# Antibody variants against ribosomal protein bL12

Our target is large ribosomal subunit protein bL12 from Buchnera aphidicola subsp. Acyrthosiphon pisum: MSITKEQILEAISEMSVMNVVDLITAMEEKFGVSASMSINSNNHNEKDLREEKTEFDIFLKVIGPNKVSVIKTVRSATGLGLKEAKDLVESAPTVLKENISKEDAESLKKTLEDVGAEIEIK

Our starting antibody Fv, with each chain numbered sequentially, is: VH: QVQLVQSGAEVKKPGASVKVSCKAFGYTFKGYGIHWVRQAPGQGLEWVGWIAPITGDVNYAQKFQGRVTMTRDTSISTAYMELSRLRSDDTAVYYCARENVETFSLGIWGQGTMVTVSS VL: DIQMTQSPSSVSASVGDRVTIACRASESVEDVLNWYQQRPGKAPQLLIYAASNLQSGVPSRFSGSGSGTDFTLTINSLQPEDFATYYCQQGFSAPSTFGGGTKLEIK

Predicted structure:
């Protein structure tokens, strides 16, 4: 291995954007991974990014001062019953919801933060 | 005035699907769960399932798992229930009802949609 | 799932009578137990929520009691308009469930 990190970076800096996209694709195939790169424009990786972006999780980090309001909000915004919502919220920090759209995650986050909870979208 | 208005009566053949709509008026649609309850002629109330409009999350009675799909369109304040692979014993009036967030009771009901499945 | 069992399935009674309808849950639903009245050809109407609270506009001759698993709807001094079918429903745990109903008929 006689090639250094700086040599690789210099070689990449001389490539066109399209050639860098091709390199990323080749690396993904070689290593069996999906890279999240800001280098791509609108090509094959957009489908993968959009699919990843359609699956978001809502994490309840801190219940806050209004536990009852948080429980009712979780109940009203999810498919959970009141018992299940109470049990879930009281187990915080916890995942409240998995695999929802970014828009729905933002709406739920806003609603829960309005009653004093600390929420993270993952 | 708070109300739920459902789509009109449907006549279907066995094996078909039906999609019933429930349009909400006079309140913030995302804030309240929508339940679907059916009633076969001469029979009691049977809970079909529920959707939380803010997330689109659903919960279905086991009997309907795999045949029912509940969806919503928040831009027009409308909930939908689709029942597939219809059978004659799916003949019923289908109600949508809004849950009260403080009491978890069904205080607002749609007028009902008669779905008739006949060969 | 929480099963709701209503009894009796039907009652025959006269105007002025007192009627009691029972609802039993297979496990505790705390006080999240609702009662509905349904007249023929009409959508159900909420009568009582949280076991014992009258919905706005419901006559005081209706009352509810109980908690946990055993609940009762009582109608004092039956009126002609009370001949209908009555359902209990738990809103405590998903999936929500209804009792089988109690048909109240005129004797």
């Amino acid at each position: 291995m006689s090639i250094t990190k700086e040599q690789i970076l210099e070689a990449i800096s001389e490539m066109s954007v399209m050639n860098v996209v091709d390199l990323i694709t080749a690396m993904e195939e070689k290593f069996g991974v999906s890279a999240s790169m800001s280098i791509n424009s609108n090509n094959h990786n957009e489908k993968d990014l959009r699919e990843e972006k359609t699956e978001f999780d809502i994490f309840l980090k801190v219940i806050g001062p209004n536990k009852v309001s948080v429980i009712k909000t979780v109940r009203s915004a999810t498919g959970l019953g009141l018992k299940e919502a109470k049990d879930l919220v009281e187990s915080a920090p916890t995942v409240l919801k998995e695999n929802i759209s970014k828009e729905d995650a933002e709406s739920l986050k806003k609603t829960l933060e309005d009653v004093g909870a600390e929420i993270e979208i993952k | 005035q708070v109300q739920l208005v459902q789509s009109g009566a449907e006549v279907k053949k066995p094996g078909a699907s039906v999609k019933v709509s429930c349009k909400a008026f006079g309140y913030t649609f995302k804030g309240y769960g929508i339940h679907w309850v059916r009633q076969a002629p001469g029979q009691g109330l049977e809970w079909v399932g529920w959707i939380a409009p803010i997330t689109g999350d659903v919960n279905y009675a086991q009997k309907f798992q795999g045949r029912v799909t509940m969806t919503r369109d928040t831009s027009i304040s409308t909930a939908y229930m689709e029942l597939s692979r219809l059978r004659s014993d799916d003949t019923a009036v289908y109600y949508c009802a809004r849950e009260n967030v403080e009491t978890f009771s069904l205080g607002i009901w749609g007028q009902g949609t008669m779905v008739t499945v006949s060969s | 799932d929480i099963q709701m069992t209503q009894s009796p399935s039907s009652v025959s009674a006269s105007v002025g009578d007192r009627v009691t309808i029972a609802c039993r849950a297979s496990e505790s639903v705390e006080d999240v137990l609702n009662w509905y009245q349904q007249r023929p050809g009409k959508a159900p109407q909420l009568l009582i929520y949280a076991a014992s609270n009258l919905q706005s506009g419901v006559p005081s001759r209706f009352s509810g009691s109980g908690s946990g698993t055993d609940f009762t709807l009582t109608i004092n001094s039956l009126q002609p308009e009370d001949f209908a079918t009555y359902y209990c429903q738990q809103g405590f745990s998903a999936p929500s469930t209804f009792g089988g109903g109690t048909k109240l008929e005129i004797k």

Every structure and binding effect here is a model prediction, not an experimental finding.

## 1. Heavy-chain Tyr32 to His

With Tyr32 to His in CDR-H1, the complex is predicted to hold together more tightly than with the starting sequence. Neither ring makes steady contact with the target, and heavy-chain Ile54 loses its packing against target Ser107, so the contacts don't explain the gain. This variant becomes our parent sequence.

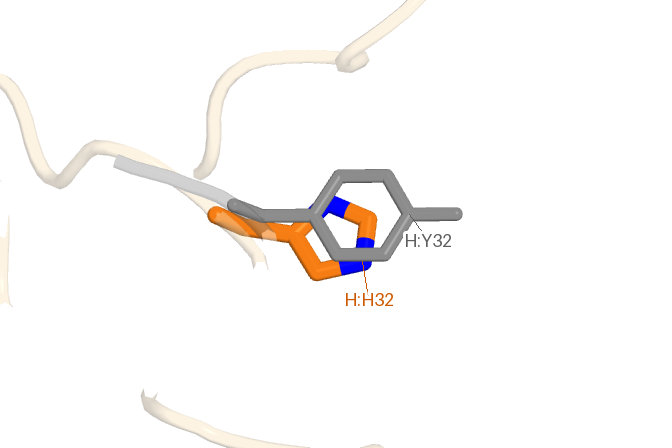
Heavy-chain Tyr32 to His, old side chain gray and new orange, with no target residue (blue in these close-ups) near enough to draw. Here and below, any dashes link polar atoms that lie close in one sampled model; some don't hold up in repeat predictions, and the text doesn't count them.

## 2. Heavy-chain Gly33 to Ala and light-chain Gly91 to Ser

Bottom line on Gly33 to Ala with Gly91 to Ser: improved predicted binding. In CDR-H1, Ala33 brushes target Ser76, where glycine had no steady contact. In CDR-L3, position 91 trades a glancing touch on target Leu82 for a backbone hydrogen bond to target Arg75. Replacing glycines may also steady the loops, but this pair alone can't apportion the credit. We keep both.

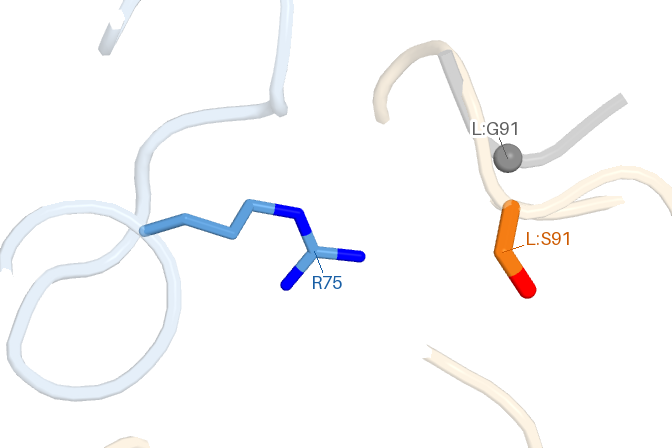
Light-chain Gly91 to Ser, with target Arg75.

## 3. Light-chain Phe92 to Leu

What Phe92 to Leu does to predicted binding is essentially nothing. In CDR-L3, phenylalanine rests against target Leu82 and Lys83 and shares a backbone hydrogen bond with Leu82. Leucine keeps only the Leu82 packing, while heavy-chain Glu99 gains a hydrogen bond to target Ser76. The aromatic ring seems dispensable, though the parent sequence stays.

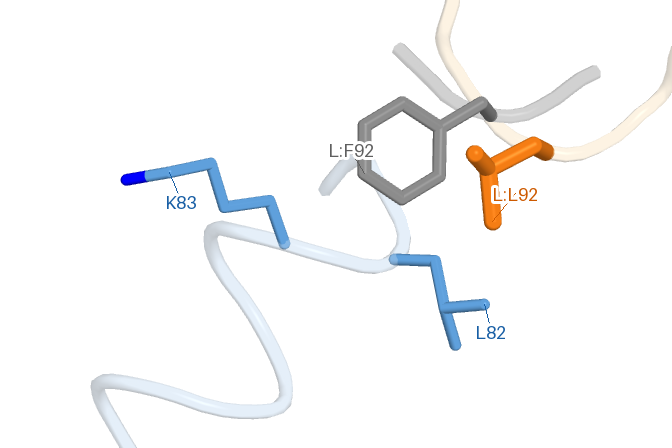
Light-chain Phe92 to Leu, with target Leu82 and Lys83.

## 4. Heavy-chain Lys30 to Ile

The Lys30 to Ile variant is modelled to bind about as tightly as the parent sequence. This CDR-H1 lysine forms a salt bridge with target Glu103 and both packs against and hydrogen-bonds to target Ser107. Isoleucine merely grazes Ser107. Perhaps those polar contacts are worth little because water competes for them. We stay with lysine.

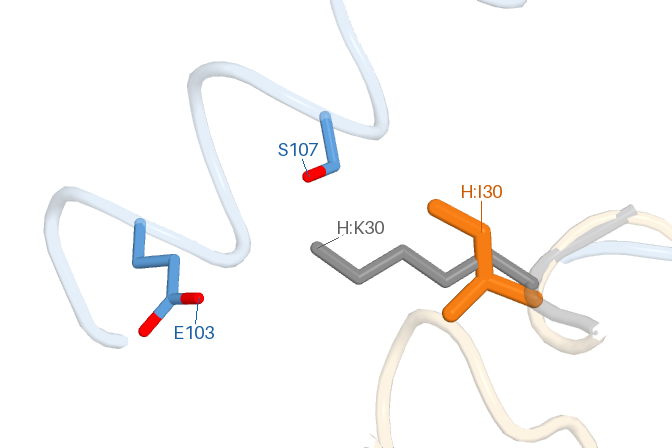
Heavy-chain Lys30 to Ile, with target Glu103 and Ser107.

## 5. Heavy-chain Ile54 to Asn

Bottom line on Ile54 to Asn: poorer predicted binding. From CDR-H2, isoleucine nestles among the target's helical residues Ala77, Ser107, Leu108 and Thr111. Asparagine retains only Ala77, and hydrogen bonds elsewhere to target Ser107 and Gly79 disappear, although the light chain gains contacts. A polar amide probably suits this partly hydrophobic patch poorly. We keep isoleucine.

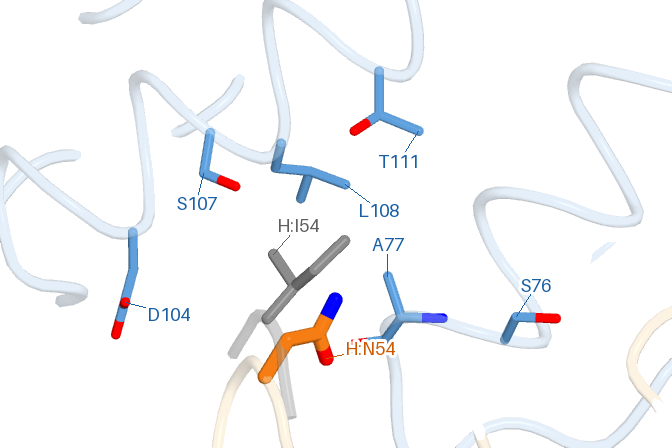
Heavy-chain Ile54 to Asn, with target residues including Ala77, Ser107, Leu108 and Thr111.

## 6. Heavy-chain Val101 to Ile and Glu102 to Asp

What Val101 to Ile with Glu102 to Asp does to computed binding is next to nothing. Both sit in CDR-H3. Isoleucine leans on target Ser76 just as valine does. The shorter aspartate keeps the backbone hydrogen bond to target Lys72 but drops the salt bridge, at no evident net cost to the pair. Neither substitution goes forward.

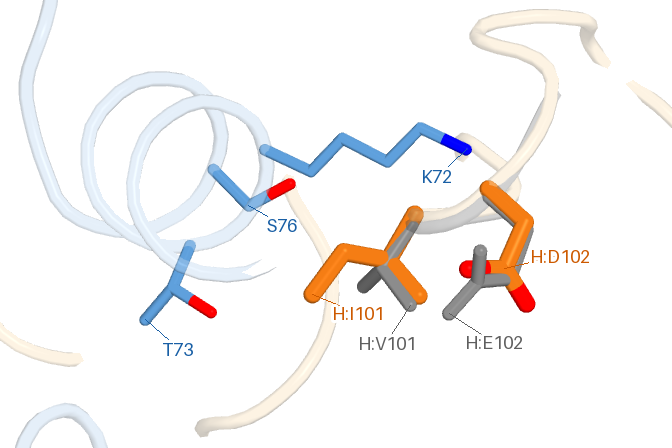
Heavy-chain Val101 to Ile and Glu102 to Asp, with target Lys72, Thr73 and Ser76.

## 7. Heavy-chain Ala33 to Gly

The Ala33 to Gly variant is predicted to bind less tightly than the parent sequence. The faint contact with target Ser76 goes, and heavy-chain Trp50 meets that serine instead. Because light-chain Ser91 remains, we have now isolated the alanine: its methyl group helps in this background, perhaps by filling space or restraining the loop. Alanine stays.

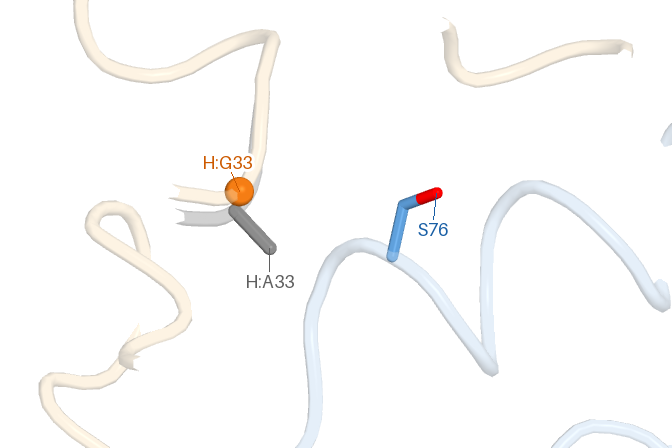
Heavy-chain Ala33 to Gly, with target Ser76.

## 8. Heavy-chain Ile54 to Leu and Val101 to Tyr

Bottom line on Ile54 to Leu with Val101 to Tyr: predicted binding essentially unaffected. Leucine keeps target Ala77, Ser107 and Leu108 but misses Thr111. Tyrosine only skims target Lys72 and Ser76, where valine sat against Ser76. Heavy-chain Lys30 and Arg72 also lose polar links to target Ser107 and Asp104, respectively. The contacts don't tell us why these losses are tolerated, and the parent sequence stands.

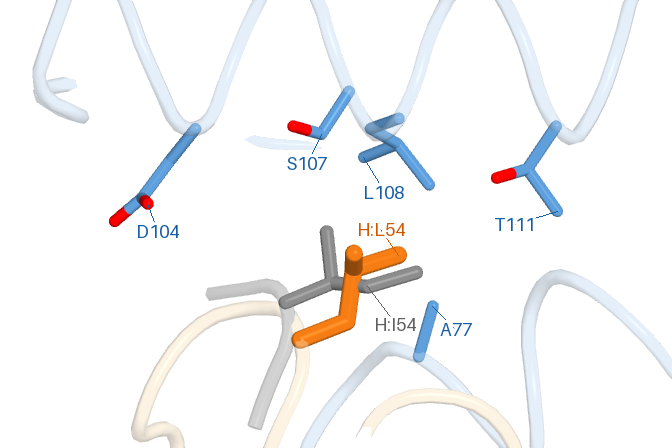
Heavy-chain Ile54 to Leu, with target Ala77, Asp104, Ser107, Leu108 and Thr111.

## 9. Light-chain Phe92 to Val

What Phe92 to Val does to modelled binding is essentially nothing. Valine gives up the packing against target Leu82 and Lys83 but preserves the backbone hydrogen bond with Leu82. Elsewhere, light-chain Ser91 gains a hydrogen bond to target Arg75, and heavy-chain Asp57 loses one to target Gly79. Bulk at position 92 appears optional. We keep the parent sequence.

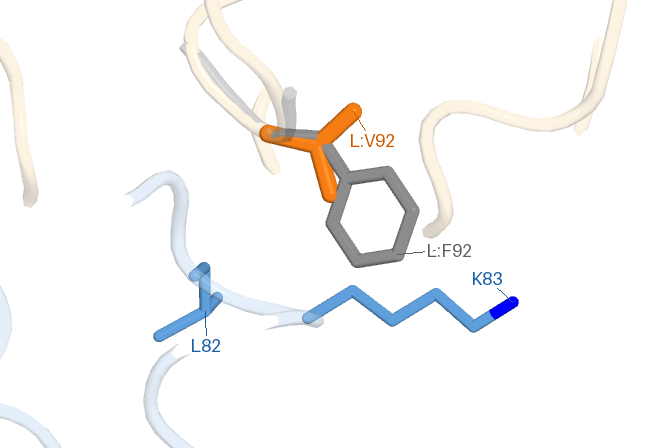
Light-chain Phe92 to Val, with target Leu82 and Lys83.

## 10. Heavy-chain Gly31 to Ile

With Gly31 to Ile, the complex is predicted to be tighter than with the parent sequence. This CDR-H1 glycine has no steady partner, whereas isoleucine just reaches target Ser76, and heavy-chain Val101 loses its packing there. So slight a contact explains little; the branched side chain may instead limit the loop's flexibility. We carry Ile31 forward.

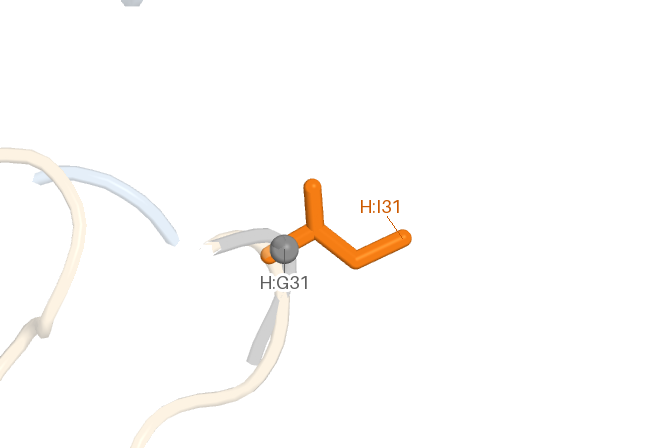
Heavy-chain Gly31 to Ile, with no target residue near enough to draw.

## 11. Heavy-chain Glu102 to Asp and Gly107 to Asp

Bottom line on Glu102 to Asp with Gly107 to Asp: computed binding about the same. This time Asp102 retains both the backbone hydrogen bond and the salt bridge to target Lys72, so the shorter acid can reach. Further along CDR-H3, position 107 has no steady target contact before or after. We adopt neither substitution.

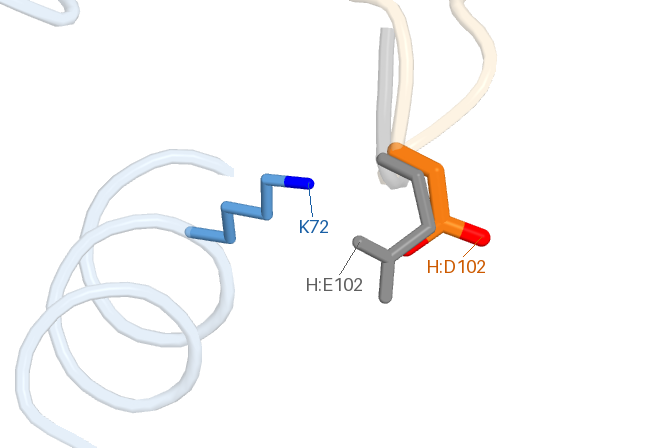
Heavy-chain Glu102 to Asp, with target Lys72.

## 12. Heavy-chain Ile54 to Leu

What Ile54 to Leu alone does to predicted binding is reduce it. Leucine holds target Ala77 and Thr111 but lets go of Ser107 and Leu108. Heavy-chain Arg72 loses its salt bridge to target Asp104, though other salt bridges form. Side-chain shape seems to matter. Leucine's earlier tolerance could reflect its partner substitution, Val101 to Tyr, or the different parent sequence. Isoleucine stays.

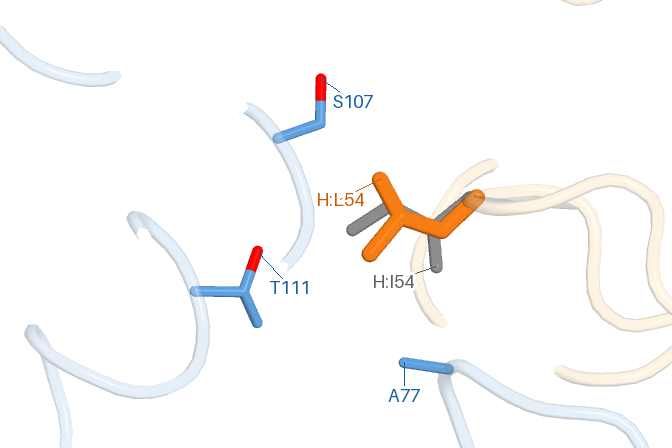
Heavy-chain Ile54 to Leu, the old binder laid onto the new pose, with target Ala77, Ser107 and Thr111.

## 13. Light-chain Phe92 to Gln

The Phe92 to Gln variant is expected to bind less tightly than the parent sequence. Glutamine keeps the backbone hydrogen bond with target Leu82, but loses the one with Lys83 and the packing against both. Valine was tolerated with much the same contacts, so we might suspect glutamine's polarity, remembering that the parent sequence has since changed. We retain phenylalanine.

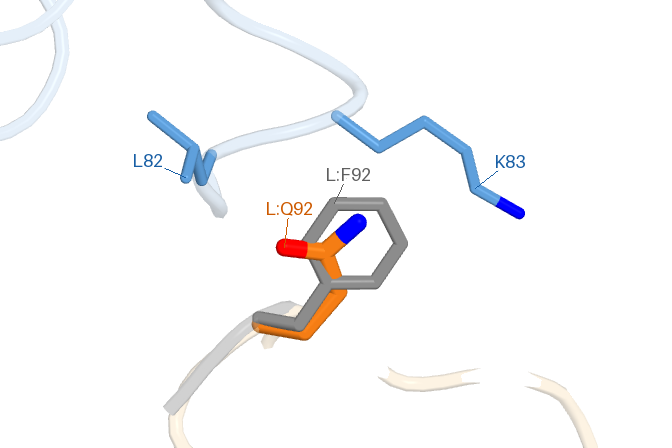
Light-chain Phe92 to Gln, with target Leu82 and Lys83.

## 14. Heavy-chain Ala33 to Gly and light-chain Pro95 to Leu

Bottom line on Ala33 to Gly with Pro95 to Leu: improved predicted binding. Position 33 again loses its touch on target Ser76, and position 95, in CDR-L3, has no steady target contact either way. The pose shifts: heavy-chain Trp50 and Val101 settle against Ser76, while some contacts along target Thr78, Gly79 and Gly81 disappear. Glycine alone was unfavorable earlier, so replacing proline may reshape the fit, but we haven't isolated that effect. Both substitutions go forward.

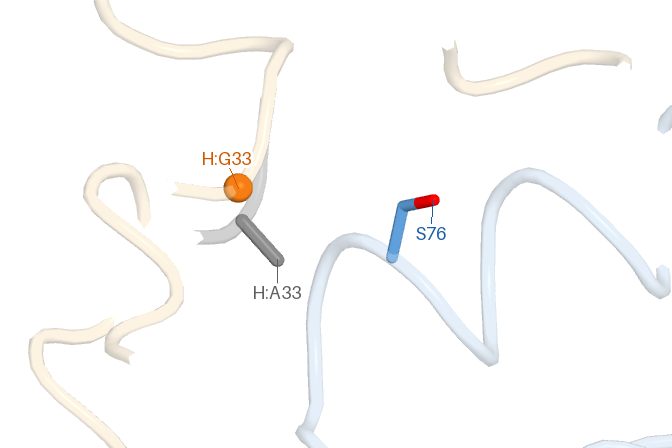
Heavy-chain Ala33 to Gly, with target Ser76.

## 15. Heavy-chain Lys30 to Ile

What Lys30 to Ile does to predicted binding, relative to this parent sequence, is improve it. Lysine's hydrogen bond and packing with target Ser107 give way to light touches on Ser107 and Thr111, and heavy-chain Ile31 gains a backbone hydrogen bond to target Ser76. Why was this substitution neutral before? Possibly because lysine then had a salt bridge to lose, and its neighbor was still glycine. We keep Ile30.

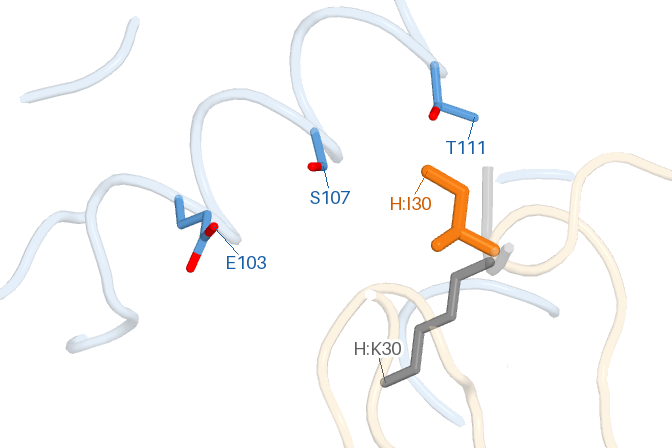
Heavy-chain Lys30 to Ile, with target Glu103, Ser107 and Thr111.

## What this target wants from a binder

That variant is our best overall, predicted to bind far better than the start: VH: QVQLVQSGAEVKKPGASVKVSCKAFGYTFIIHGIHWVRQAPGQGLEWVGWIAPITGDVNYAQKFQGRVTMTRDTSISTAYMELSRLRSDDTAVYYCARENVETFSLGIWGQGTMVTVSS VL: DIQMTQSPSSVSASVGDRVTIACRASESVEDVLNWYQQRPGKAPQLLIYAASNLQSGVPSRFSGSGSGTDFTLTINSLQPEDFATYYCQQSFSALSTFGGGTKLEIK

It carries heavy-chain Lys30 to Ile, Gly31 to Ile and Tyr32 to His, with light-chain Gly91 to Ser and Pro95 to Leu.

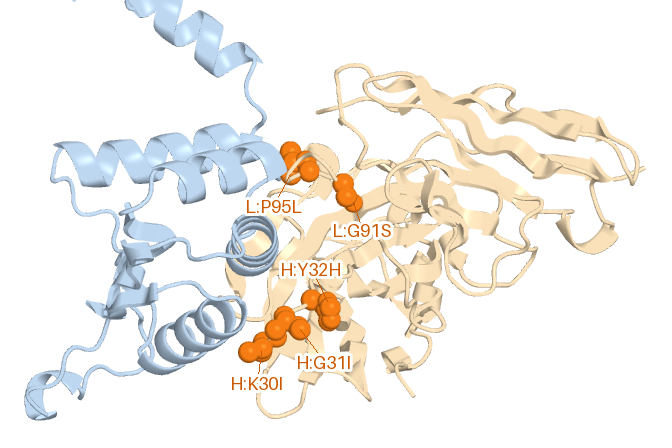
The whole final complex, target pale blue and binder pale orange, with side chains that differ from the start as orange spheres.

In the modelled interface, CDR-H2 covers target Ser76 through Gly79, with packing from heavy-chain Trp50, Ala52 and Ile54 and hydrogen bonds from Thr55 and Asn59 to the target's backbone. Heavy-chain Phe104 lies against target Lys72, Arg75 and Leu82. Charges pair up too: heavy-chain Asp57, Glu99, Glu102 and Arg72 meet target Lys97, Arg75, Lys72 and Asp104, respectively. Most of these positions go unvaried, so their individual worth is unknown.

The predictions favor isoleucine at heavy-chain 54, and isoleucines at 30 and 31 beside His32. On the light chain, they favor a hydrophobic residue at 92, whose backbone meets target Leu82, along with Ser91 and Leu95, each introduced only in a pair. Also in pairs, they tolerate isoleucine or tyrosine at heavy-chain 101 and either acid at 102.

They steer us away from polar amides at heavy-chain 54 and light-chain 92, and from treating leucine as interchangeable with isoleucine. And as heavy-chain 30 and 33 suggest, a substitution's predicted value can depend on the sequence around it.